# Designing an antibody Fv against an SseB N-terminal domain protein

An exposed strand poses an awkward chemical problem: a binder must satisfy its backbone hydrogen bonds while accommodating the mixture of greasy and charged side chains around it. The site on this target, an SseB protein N-terminal domain-containing protein from Agreia, combined such a strand with neighboring loops and an acidic helix. All structures and binding outcomes described here were computed, and none was measured.

Target sequence: MTDSSASGDPDFDVRLAADPVHNELEQSLLDGIRGEVRQTVFISAFLTTPVFALSRTETSGDAAEGFSPLVLSTVGGAPMLPLFTDLARVPADYLEIAPHTVALTGGRFVASVADEVGIVVNPGHPIGFELSPGALAAIRRDFTESQQG

Starting Fv: VH: DVQLQESGPSLVKPSQTLSLTCSVTGDSLTVFAYSWIRKFPGNRLEYMGYVFYDGDTNYNPSLKSRISITRDTSKNQYYLDLNSVTTEDTATYYCANILLDYWGQGTLVTVSA VL: DIVLTQSPATLSVTPGNSVSLSCRASQSVSNKLHWYQQKSHESPRLLIKAASTLMSGIPSRFSGSGSGTDFTLSINSVETEDFGMYFCQQSNGGLRTFGGGTKLEIK

The predicted pose of the binder on its target:
Amino acid sequence: MTDSSASGDPDFDVRLAADPVHNELEQSLLDGIRGEVRQTVFISAFLTTPVFALSRTETSGDAAEGFSPLVLSTVGGAPMLPLFTDLARVPADYLEIAPHTVALTGGRFVASVADEVGIVVNPGHPIGFELSPGALAAIRRDFTESQQG
Amino acid sequence: DVQLQESGPSLVKPSQTLSLTCSVTGDSLTVFAYSWIRKFPGNRLEYMGYVFYDGDTNYNPSLKSRISITRDTSKNQYYLDLNSVTTEDTATYYCANILLDYWGQGTLVTVSA
Amino acid sequence: DIVLTQSPATLSVTPGNSVSLSCRASQSVSNKLHWYQQKSHESPRLLIKAASTLMSGIPSRFSGSGSGTDFTLSINSVETEDFGMYFCQQSNGGLRTFGGGTKLEIK
């Protein structure tokens, strides 16, 4: 159990009270932000929990065919695949551009995105995080090593 | 915050290709897709089309035989080519993001002999 | 093609009075109808998205309503800075289109 003083951001607690966590993954992220769990715990939760991406075209089966993702960027930054921990987190105007949702675990998204692409979870919401292309490469390597051991 | 700025010639002769550049700057995380829109004399707006980061495009059917929208992501630039122009293509040309909440200042292009 | 018909084409008003601008779509656009203001020598400015959501920084005297095919932009107590062109725009999945505009001018 954590409180607003642990985060050090007074706007964070006001925003959280207005739009509280929706599921266990979001609770794990909040606990990580508040220092209640290590970063590896909430990254592991992300990797094993279904999350949503948006596609401009309808996908088949396991999203192996037809996935045309909506992508974000800052100018000069890496392209970033937005992922959402709950469909309620999706901005309505994004669905107008990319109306098809795709649900995979975070780990399957990490394995499938191109090397130059990063991931941003819940963009614009205080309970979210970013993984650079370099961070994703490290996650892929660590997952491969874990599977061998 | 995203800023967009159009550049290119202000005068083009009939039958030539109108070529414009949109240069994008800023630090906001936004959808990675950009649009061209034009405003005719008499204040009518026409959506011309858009391009996604991966080069995929969607064009106004009335222009599809003449229009090309391309990008160079390494330069953060987006390009409009409109072939075989006539005086009816005289307009102020805008670039904007795909959600149309960030617009350039516009550039007037006159098509005249 | 979804055609947006705006009426009236020109609306003359004395500052302080309220007005309503109409946008009618040729087929349903759900709530995916947006309103823009364009003053002389400026770029279009998004006022209202998704029929009724007021954008940050837009005065509360502006409001939007409607769904499907009939949409209204309302300006309560028009101020001198409000004169200019107003456009509706739809984004219902296909090619985006604009209405023909309403010119709001001083009476």

Binder residues are labelled HC (heavy chain) or LC (light chain), and unlabelled residues belong to the target. Numbering runs sequentially along each chain.

In the starting model, CDR-H1 lay along the strand, with HC Thr30 and HC Phe32 making backbone hydrogen bonds to Ser73 and Val71. HC Asp54 and HC Asp56 formed salt bridges with Arg56. At the helix, HC Ile98 and HC Leu99 rested against Ile97, and LC Lys49 paired with Asp93. Each mutant was made from the baseline, meaning the best design up to that point.

## 1. HC Gly26Val

The change was HC Gly26Val, and the predicted verdict was stabilizing for binding. The CDR-H1 glycine had only grazed Val75, whereas valine packed against Ser73 and Thr74. Its small, branched side chain probably added buried surface along the strand and may have steadied the loop. HC Leu29 and HC Val31 lost some packing, but this mutant became the baseline.

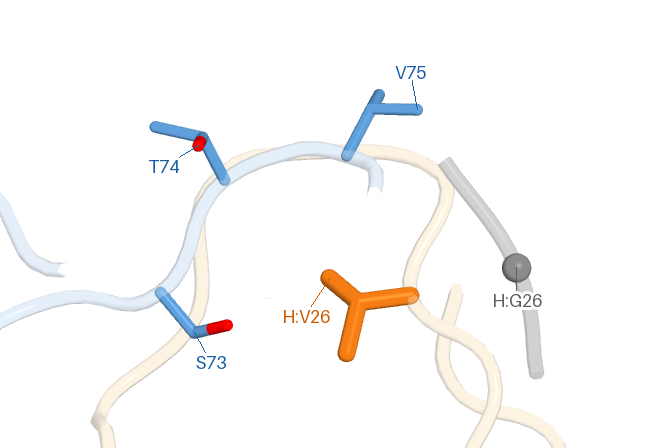
HC Gly26Val is shown with the old residue in gray, the new one in orange, and target Ser73, Thr74 and Val75 in blue. The close-ups each come from a single predicted structure, whose polar contacts are dashed; a bond that most other predictions lack is treated as absent in the text.

## 2. HC Leu29Phe and LC Lys32Arg

The mutant with HC Leu29Phe and LC Lys32Arg outperformed the baseline in predicted binding. In CDR-H1, leucine had touched Leu72 and Thr74. Phenylalanine kept those partners and reached Met80, Val120, Pro123 and Glu130, a largely nonpolar patch suited to a broad ring. In CDR-L1, arginine lay against Glu96 as lysine had. The ring offered the more obvious explanation, although neither change was tested alone. Both entered the baseline.

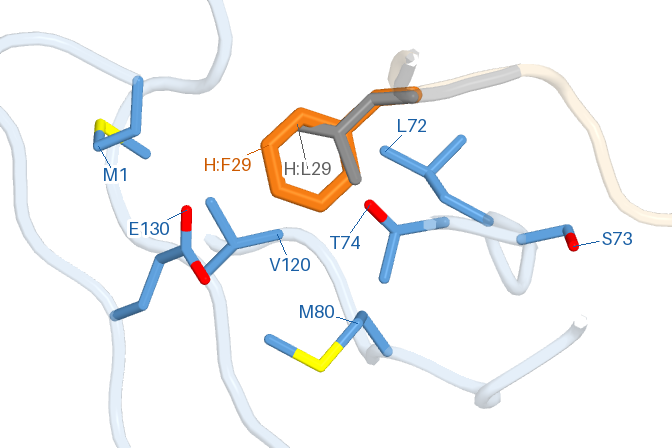
HC Leu29Phe is shown with target Leu72, Thr74, Met80, Val120 and Glu130.

## 3. HC Val26Gly and LC Arg32Lys

With the reversions HC Val26Gly and LC Arg32Lys, the modelled complex weakened greatly. Glycine gave up the packing on Ser73 and Thr74, and lysine only brushed Glu96. HC Phe29 also lost Pro123, and HC Phe32 lost Gly77, suggesting that the valine had helped seat the whole loop. That reading agreed with mutant 1, though the lysine may have contributed. The baseline was retained.

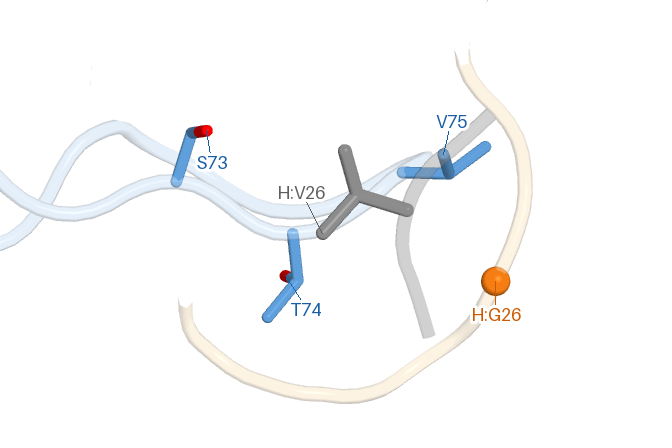
HC Val26Gly is shown with target Ser73, Thr74 and Val75.

## 4. HC Phe32Trp and LC Arg32Lys

The mutant with HC Phe32Trp and LC Arg32Lys was expected to bind on par with the baseline. Phenylalanine had packed across Val71, Leu72, Ser73, Gly77 and Pro79, but tryptophan kept only the backbone bond to Val71. Lysine made no steady contact, and HC Tyr53 lost its hydrogen bond to Glu116, while HC Val31 gained Ile97.

The contacts did not explain why these losses cost so little. Tolerance of lysine here did hint that glycine had been the larger problem in mutant 3. Neither change was kept.

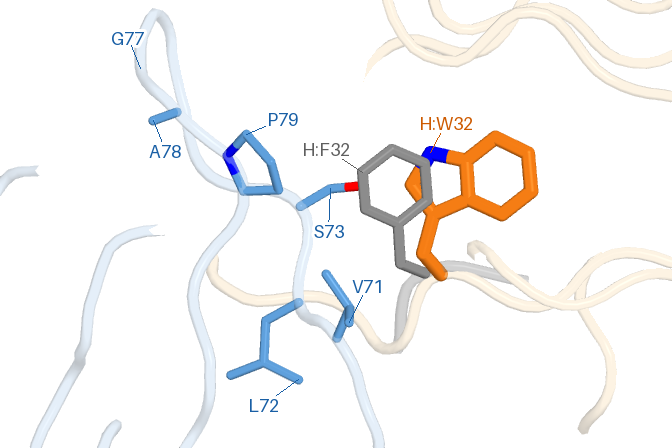
HC Phe32Trp is shown with target Val71, Leu72, Ser73, Gly77 and Pro79.

## 5. HC Asp27Val and HC Tyr53Asn

In the modelled complex, the mutant with HC Asp27Val and HC Tyr53Asn bound less favorably than the baseline. HC position 27 skimmed Val75 with either side chain. In CDR-H2, tyrosine had packed on Val71 and Pro79 and hydrogen-bonded to Glu116, whereas the shorter asparagine retained only Val71.

HC Tyr34 gained a hydrogen bond to Ser73, but HC Phe29 lost Met80 and HC Phe32 lost Gly77. Removing tyrosine was the likelier cause, though the pairing left this uncertain. The baseline stood.

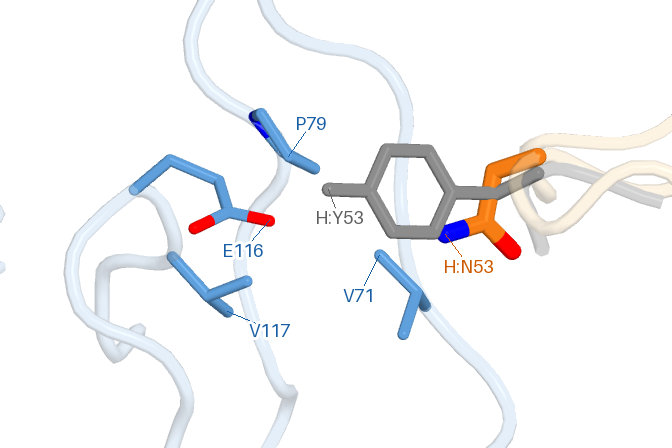
HC Tyr53Asn is shown with target Val71, Pro79, Glu116 and Val117.

## 6. HC Val26Gly and HC Leu99Asn

Should HC Val26Gly and HC Leu99Asn be made together, the prediction ran, recognition would deteriorate sharply. Glycine again gave up Ser73 and Thr74, with the same CDR-H1 losses as in mutant 3. In CDR-H3, asparagine exchanged leucine's packing on Asp93 and Ile97 for a hydrogen bond to Asp93. HC Phe52 also left Ile97 as HC Val31 gained it.

An exposed hydrogen bond competes with water and often repays little of the packing it replaces, but asparagine's effect could not be separated from glycine's. Both were discarded.

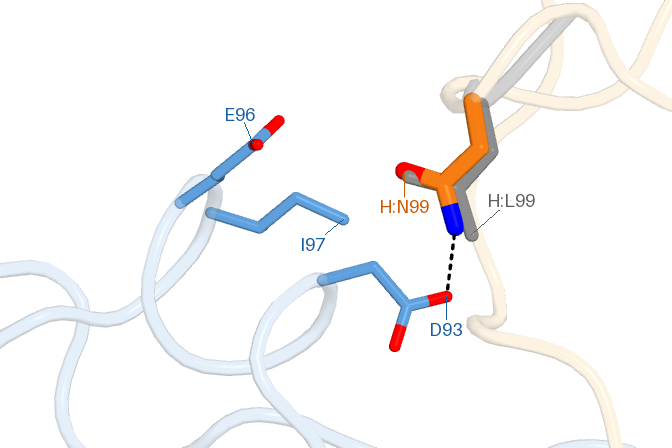
HC Leu99Asn is shown with target Asp93, Glu96 and Ile97.

## 7. HC Thr30Asn

The change was HC Thr30Asn, and the predicted verdict was neutral for binding. Both residues made the same backbone-to-backbone hydrogen bond with Ser73. Since that bond needs no particular side chain, the swap presumably left the useful interaction untouched. Threonine stayed in the baseline.

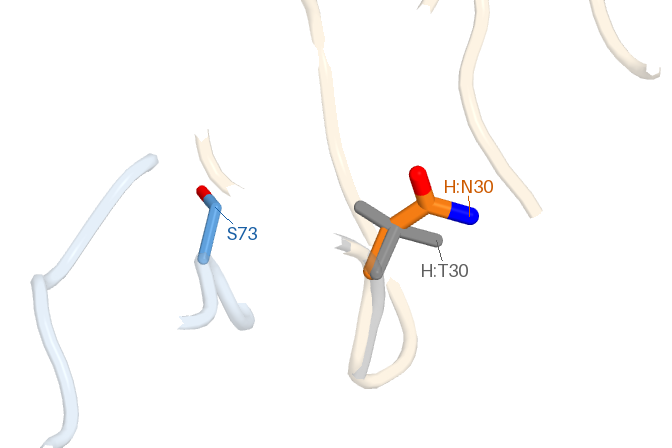
HC Thr30Asn is shown with target Ser73.

## 8. HC Val26His and HC Phe52Trp

The mutant with HC Val26His and HC Phe52Trp underperformed the baseline in predicted binding. Histidine preserved the packing on Ser73 and Thr74 and added a hydrogen bond to Ser73. In CDR-H2, tryptophan lay against Arg56 and Ile97 just as phenylalanine had, and HC Val31 gained Ile97.

The contacts therefore did not account for the decline. The cost of burying a polar ring, or of fitting a larger one, might have done so. Neither change was adopted.

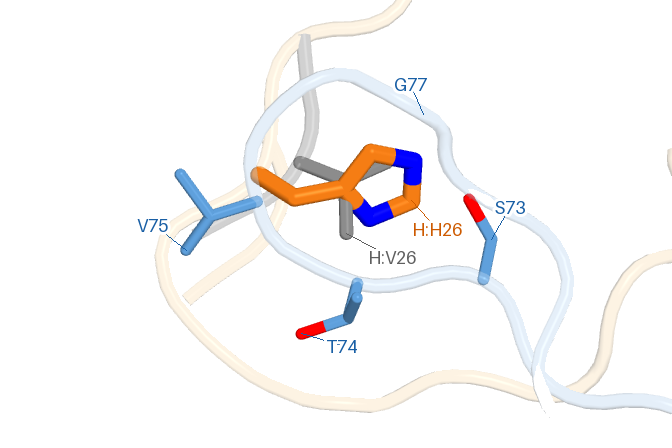
HC Val26His is shown with target Ser73, Thr74, Val75 and Gly77.

## 9. HC Tyr53Gly

Owing to HC Tyr53Gly, the modelled complex weakened. Glycine made no steady contact, giving up both the packing on Val71 and Pro79 and the hydrogen bond to Glu116. HC Phe32 also lost Gly77.

This single change showed that the tyrosine mattered. Its ring was perhaps more important than its hydroxyl, because mutant 4 had lost the Glu116 bond without an evident penalty. Tyrosine was retained.

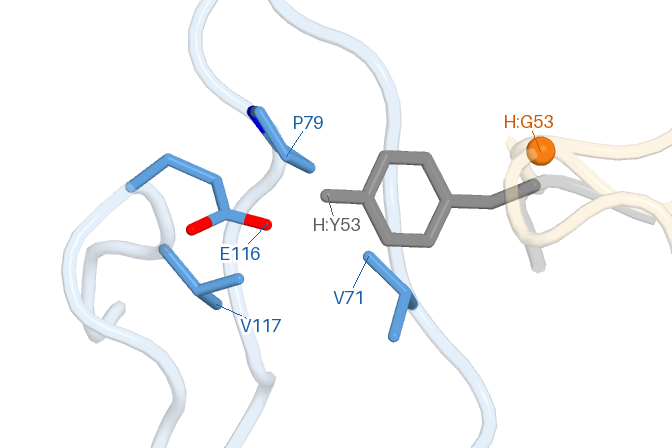
HC Tyr53Gly is shown with target Val71, Pro79, Glu116 and Val117.

## 10. HC Val26His and LC Arg96Phe

The mutant with HC Val26His and LC Arg96Phe was expected to bind far more weakly than the baseline. Histidine again packed on Ser73 and Thr74 and hydrogen-bonded to Ser73. The CDR-L3 arginine had lightly touched Glu96 and Ile97, but phenylalanine found no steady partner. HC Phe32 lost Gly77.

These modest shifts hardly explained so large a drop. Removing a positive charge near the acidic helix may have hurt, and histidine remained suspect after mutant 8. Both changes were dropped.

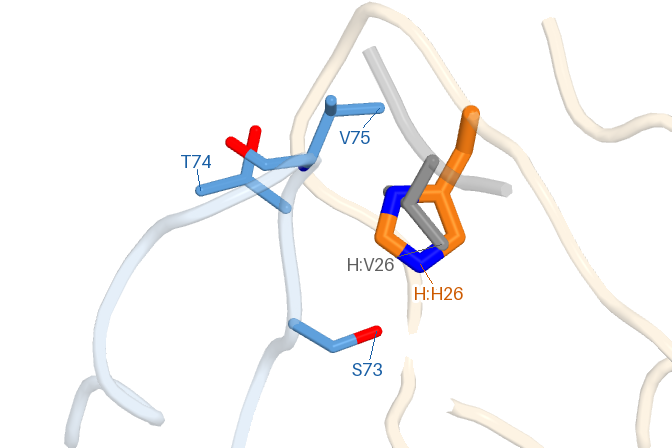
HC Val26His is shown with target Ser73, Thr74 and Val75.

## 11. HC Phe29Tyr

In the modelled complex, HC Phe29Tyr bound about as favorably as the baseline. Tyrosine kept Leu72, Thr74, Val120 and Pro123, lost Met80, and replaced packing on Glu130 with a hydrogen bond. The patch apparently accepted either ring, with the polar gain roughly offsetting the lost packing. Phenylalanine remained.

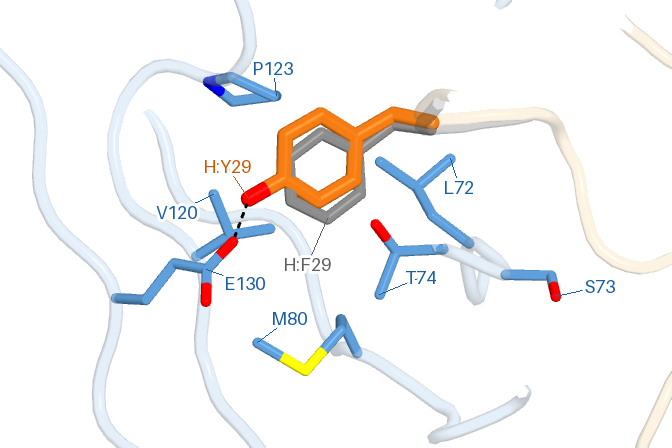
HC Phe29Tyr is shown with target Leu72, Thr74, Met80, Val120, Pro123 and Glu130.

## 12. HC Phe32Thr

Should HC Phe32Thr be made, recognition was predicted to continue essentially unaltered. Threonine lost the ring's packing but kept the backbone bond to Val71, adding hydrogen bonds to that residue's backbone and to Ser73. HC Val31 gained Leu72 and Ile97, while HC Val26 lost Ser73, HC Phe29 lost Pro123 and HC Tyr53 lost Glu116.

Phenylalanine, tryptophan and threonine all shared the backbone bond, which suggested that it mattered more than side-chain size. The baseline did not change.

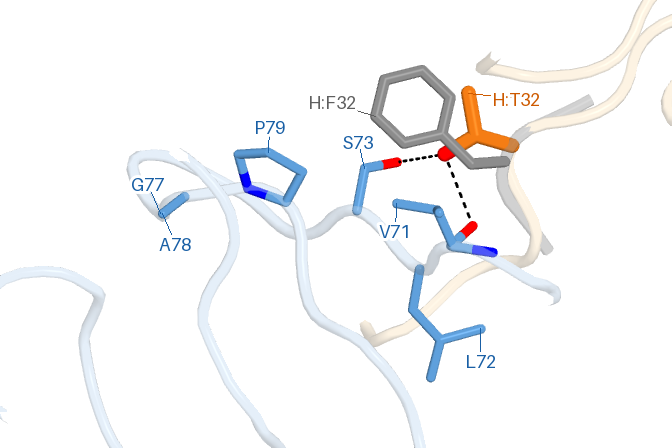
HC Phe32Thr is shown with target Val71, Leu72, Ser73, Gly77 and Pro79.

## 13. HC Asp27Asn

The change was HC Asp27Asn, and the predicted verdict was neutral for binding. Both side chains only grazed Val75, so the negative charge seemed to have little to do at this edge of the interface. Aspartate was kept.

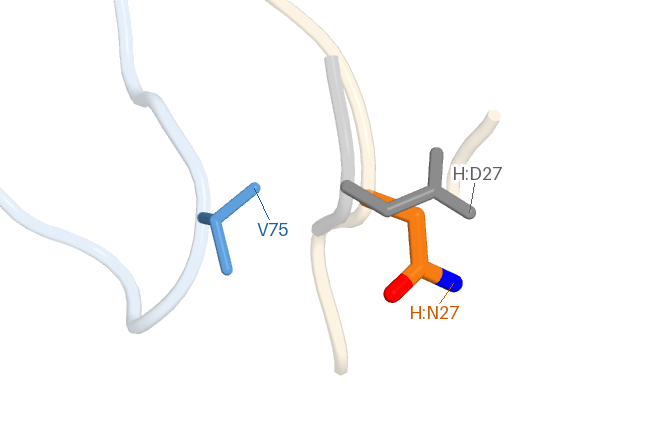
HC Asp27Asn is shown with target Val75.

## 14. HC Asp56Glu

The HC Asp56Glu mutant paralleled the baseline in predicted binding. Glutamate preserved the salt bridge from CDR-H2 to the target's Arg56, whose long, flexible side chain could probably accommodate the extra methylene. The change was not carried forward.

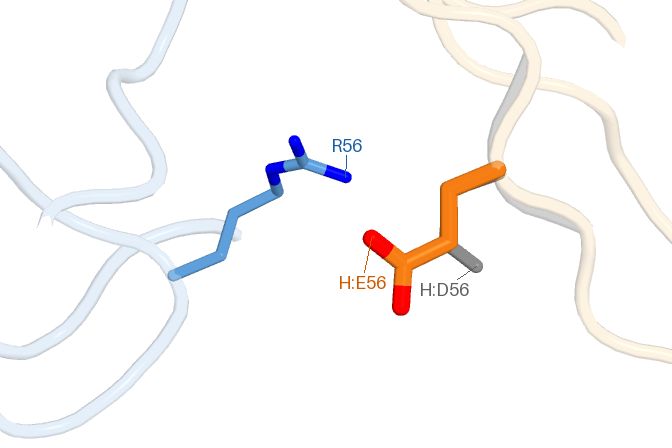
HC Asp56Glu is shown with target Arg56.

## 15. HC Thr30Tyr

With HC Thr30Tyr, the modelled complex held about as well as before. Tyrosine kept the backbone pairing with Ser73 and made a further backbone hydrogen bond to it, while HC Phe32 lost Gly77. The ring found nothing to pack against, reinforcing the inference that this position worked through its main chain. The baseline was unchanged.

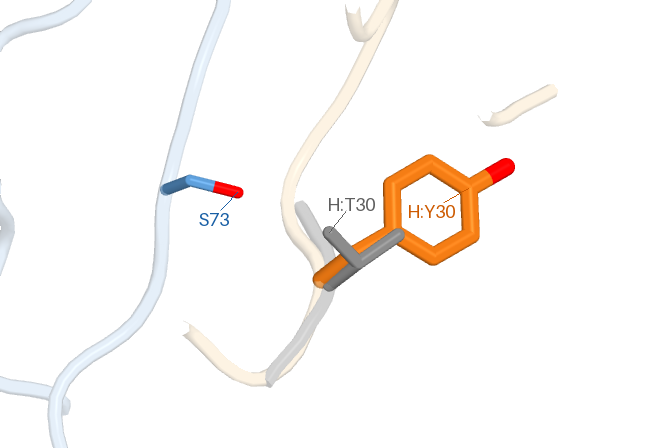
HC Thr30Tyr is shown with target Ser73.

## 16. HC Asp54Leu

The HC Asp54Leu mutant was expected to bind more weakly than the baseline. Aspartate had formed a salt bridge with Arg56, whereas the uncharged leucine made no steady contact. HC Val26 lost Ser73, HC Phe29 lost Pro123, HC Phe32 lost its packing on Val71, and HC Asp101 came close to the like-charged Asp93.

New contacts from HC Val31 to Leu72 and from LC Lys49 to Glu96 evidently did not compensate. The salt bridge may have helped position the Fv as well as attract it. Aspartate was retained.

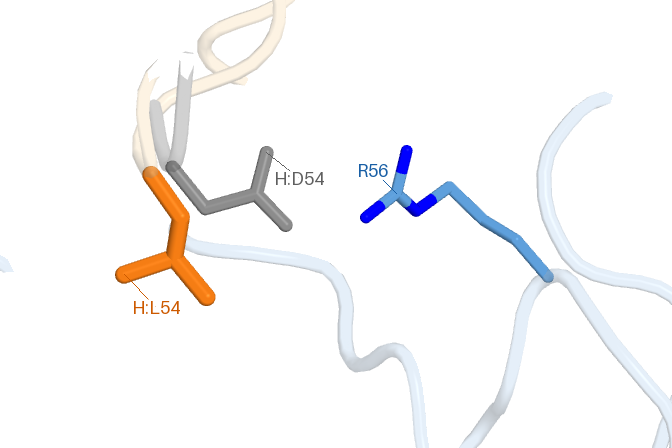
HC Asp54Leu is shown with target Arg56.

## 17. LC Ser91His

In the modelled complex, LC Ser91His bound about as favorably as the baseline. Histidine kept the CDR-L3 serine's hydrogen bond to Glu96 and added packing against it, while HC Phe52 gained Leu70. Either donor apparently suited the carboxylate, and the added contact brought no clear benefit. Serine stayed.

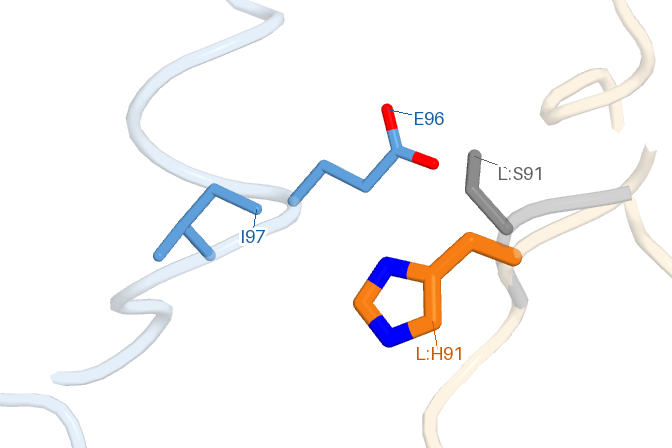
LC Ser91His is shown with target Glu96 and Ile97.

## The resulting design

The best design was mutant 2, which carried HC Gly26Val, HC Leu29Phe and LC Lys32Arg. It was predicted to bind far better than the starting Fv, and its interface was modelled with confidence.

Final Fv: VH: DVQLQESGPSLVKPSQTLSLTCSVTVDSFTVFAYSWIRKFPGNRLEYMGYVFYDGDTNYNPSLKSRISITRDTSKNQYYLDLNSVTTEDTATYYCANILLDYWGQGTLVTVSA VL: DIVLTQSPATLSVTPGNSVSLSCRASQSVSNRLHWYQQKSHESPRLLIKAASTLMSGIPSRFSGSGSGTDFTLSINSVETEDFGMYFCQQSNGGLRTFGGGTKLEIK

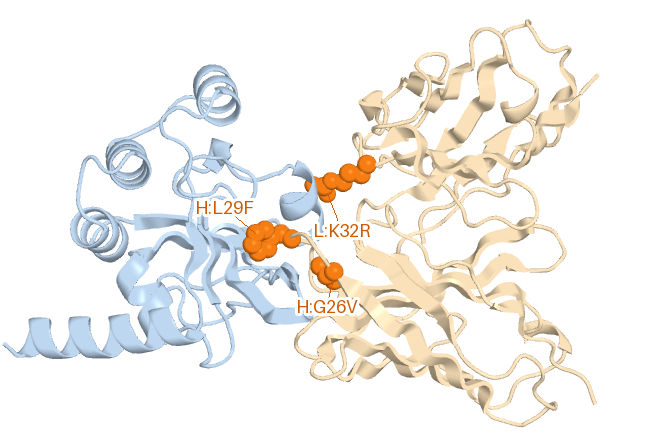
The whole final complex is shown with the target in pale blue, the binder in pale orange, and side chains that differ from the start as orange spheres.

## What this target wants from a binder

Along the strand, the predictions favored a compact, nonpolar valine at HC 26 against Ser73 and Thr74, and phenylalanine or tyrosine at HC 29 over the patch around Leu72 and Val120. HC 30 and HC 32 supplied backbone bonds to Ser73 and Val71 and tolerated varied side chains.

In CDR-H2, they favored tyrosine at HC 53 against Val71 and Pro79, and aspartate at HC 54 facing Arg56, with either acidic residue at HC 56. At the helix, the best model placed nonpolar HC Ile98 and HC Leu99 on Ile97, and basic or hydrogen-bonding LC residues near Asp93 and Glu96, although the need for each was not established individually.

The predictions argued against glycine at HC 26, shrinking HC Tyr53, and replacing HC Asp54 with a hydrophobic residue. HC Val26His, HC Asp27Val, HC Phe52Trp, HC Leu99Asn and LC Arg96Phe appeared only in poorer double mutants, so each warranted caution without being individually to blame. Added hydrogen bonds alone were no guide to better predicted binding, which improved when nonpolar packing was extended along and beside the strand.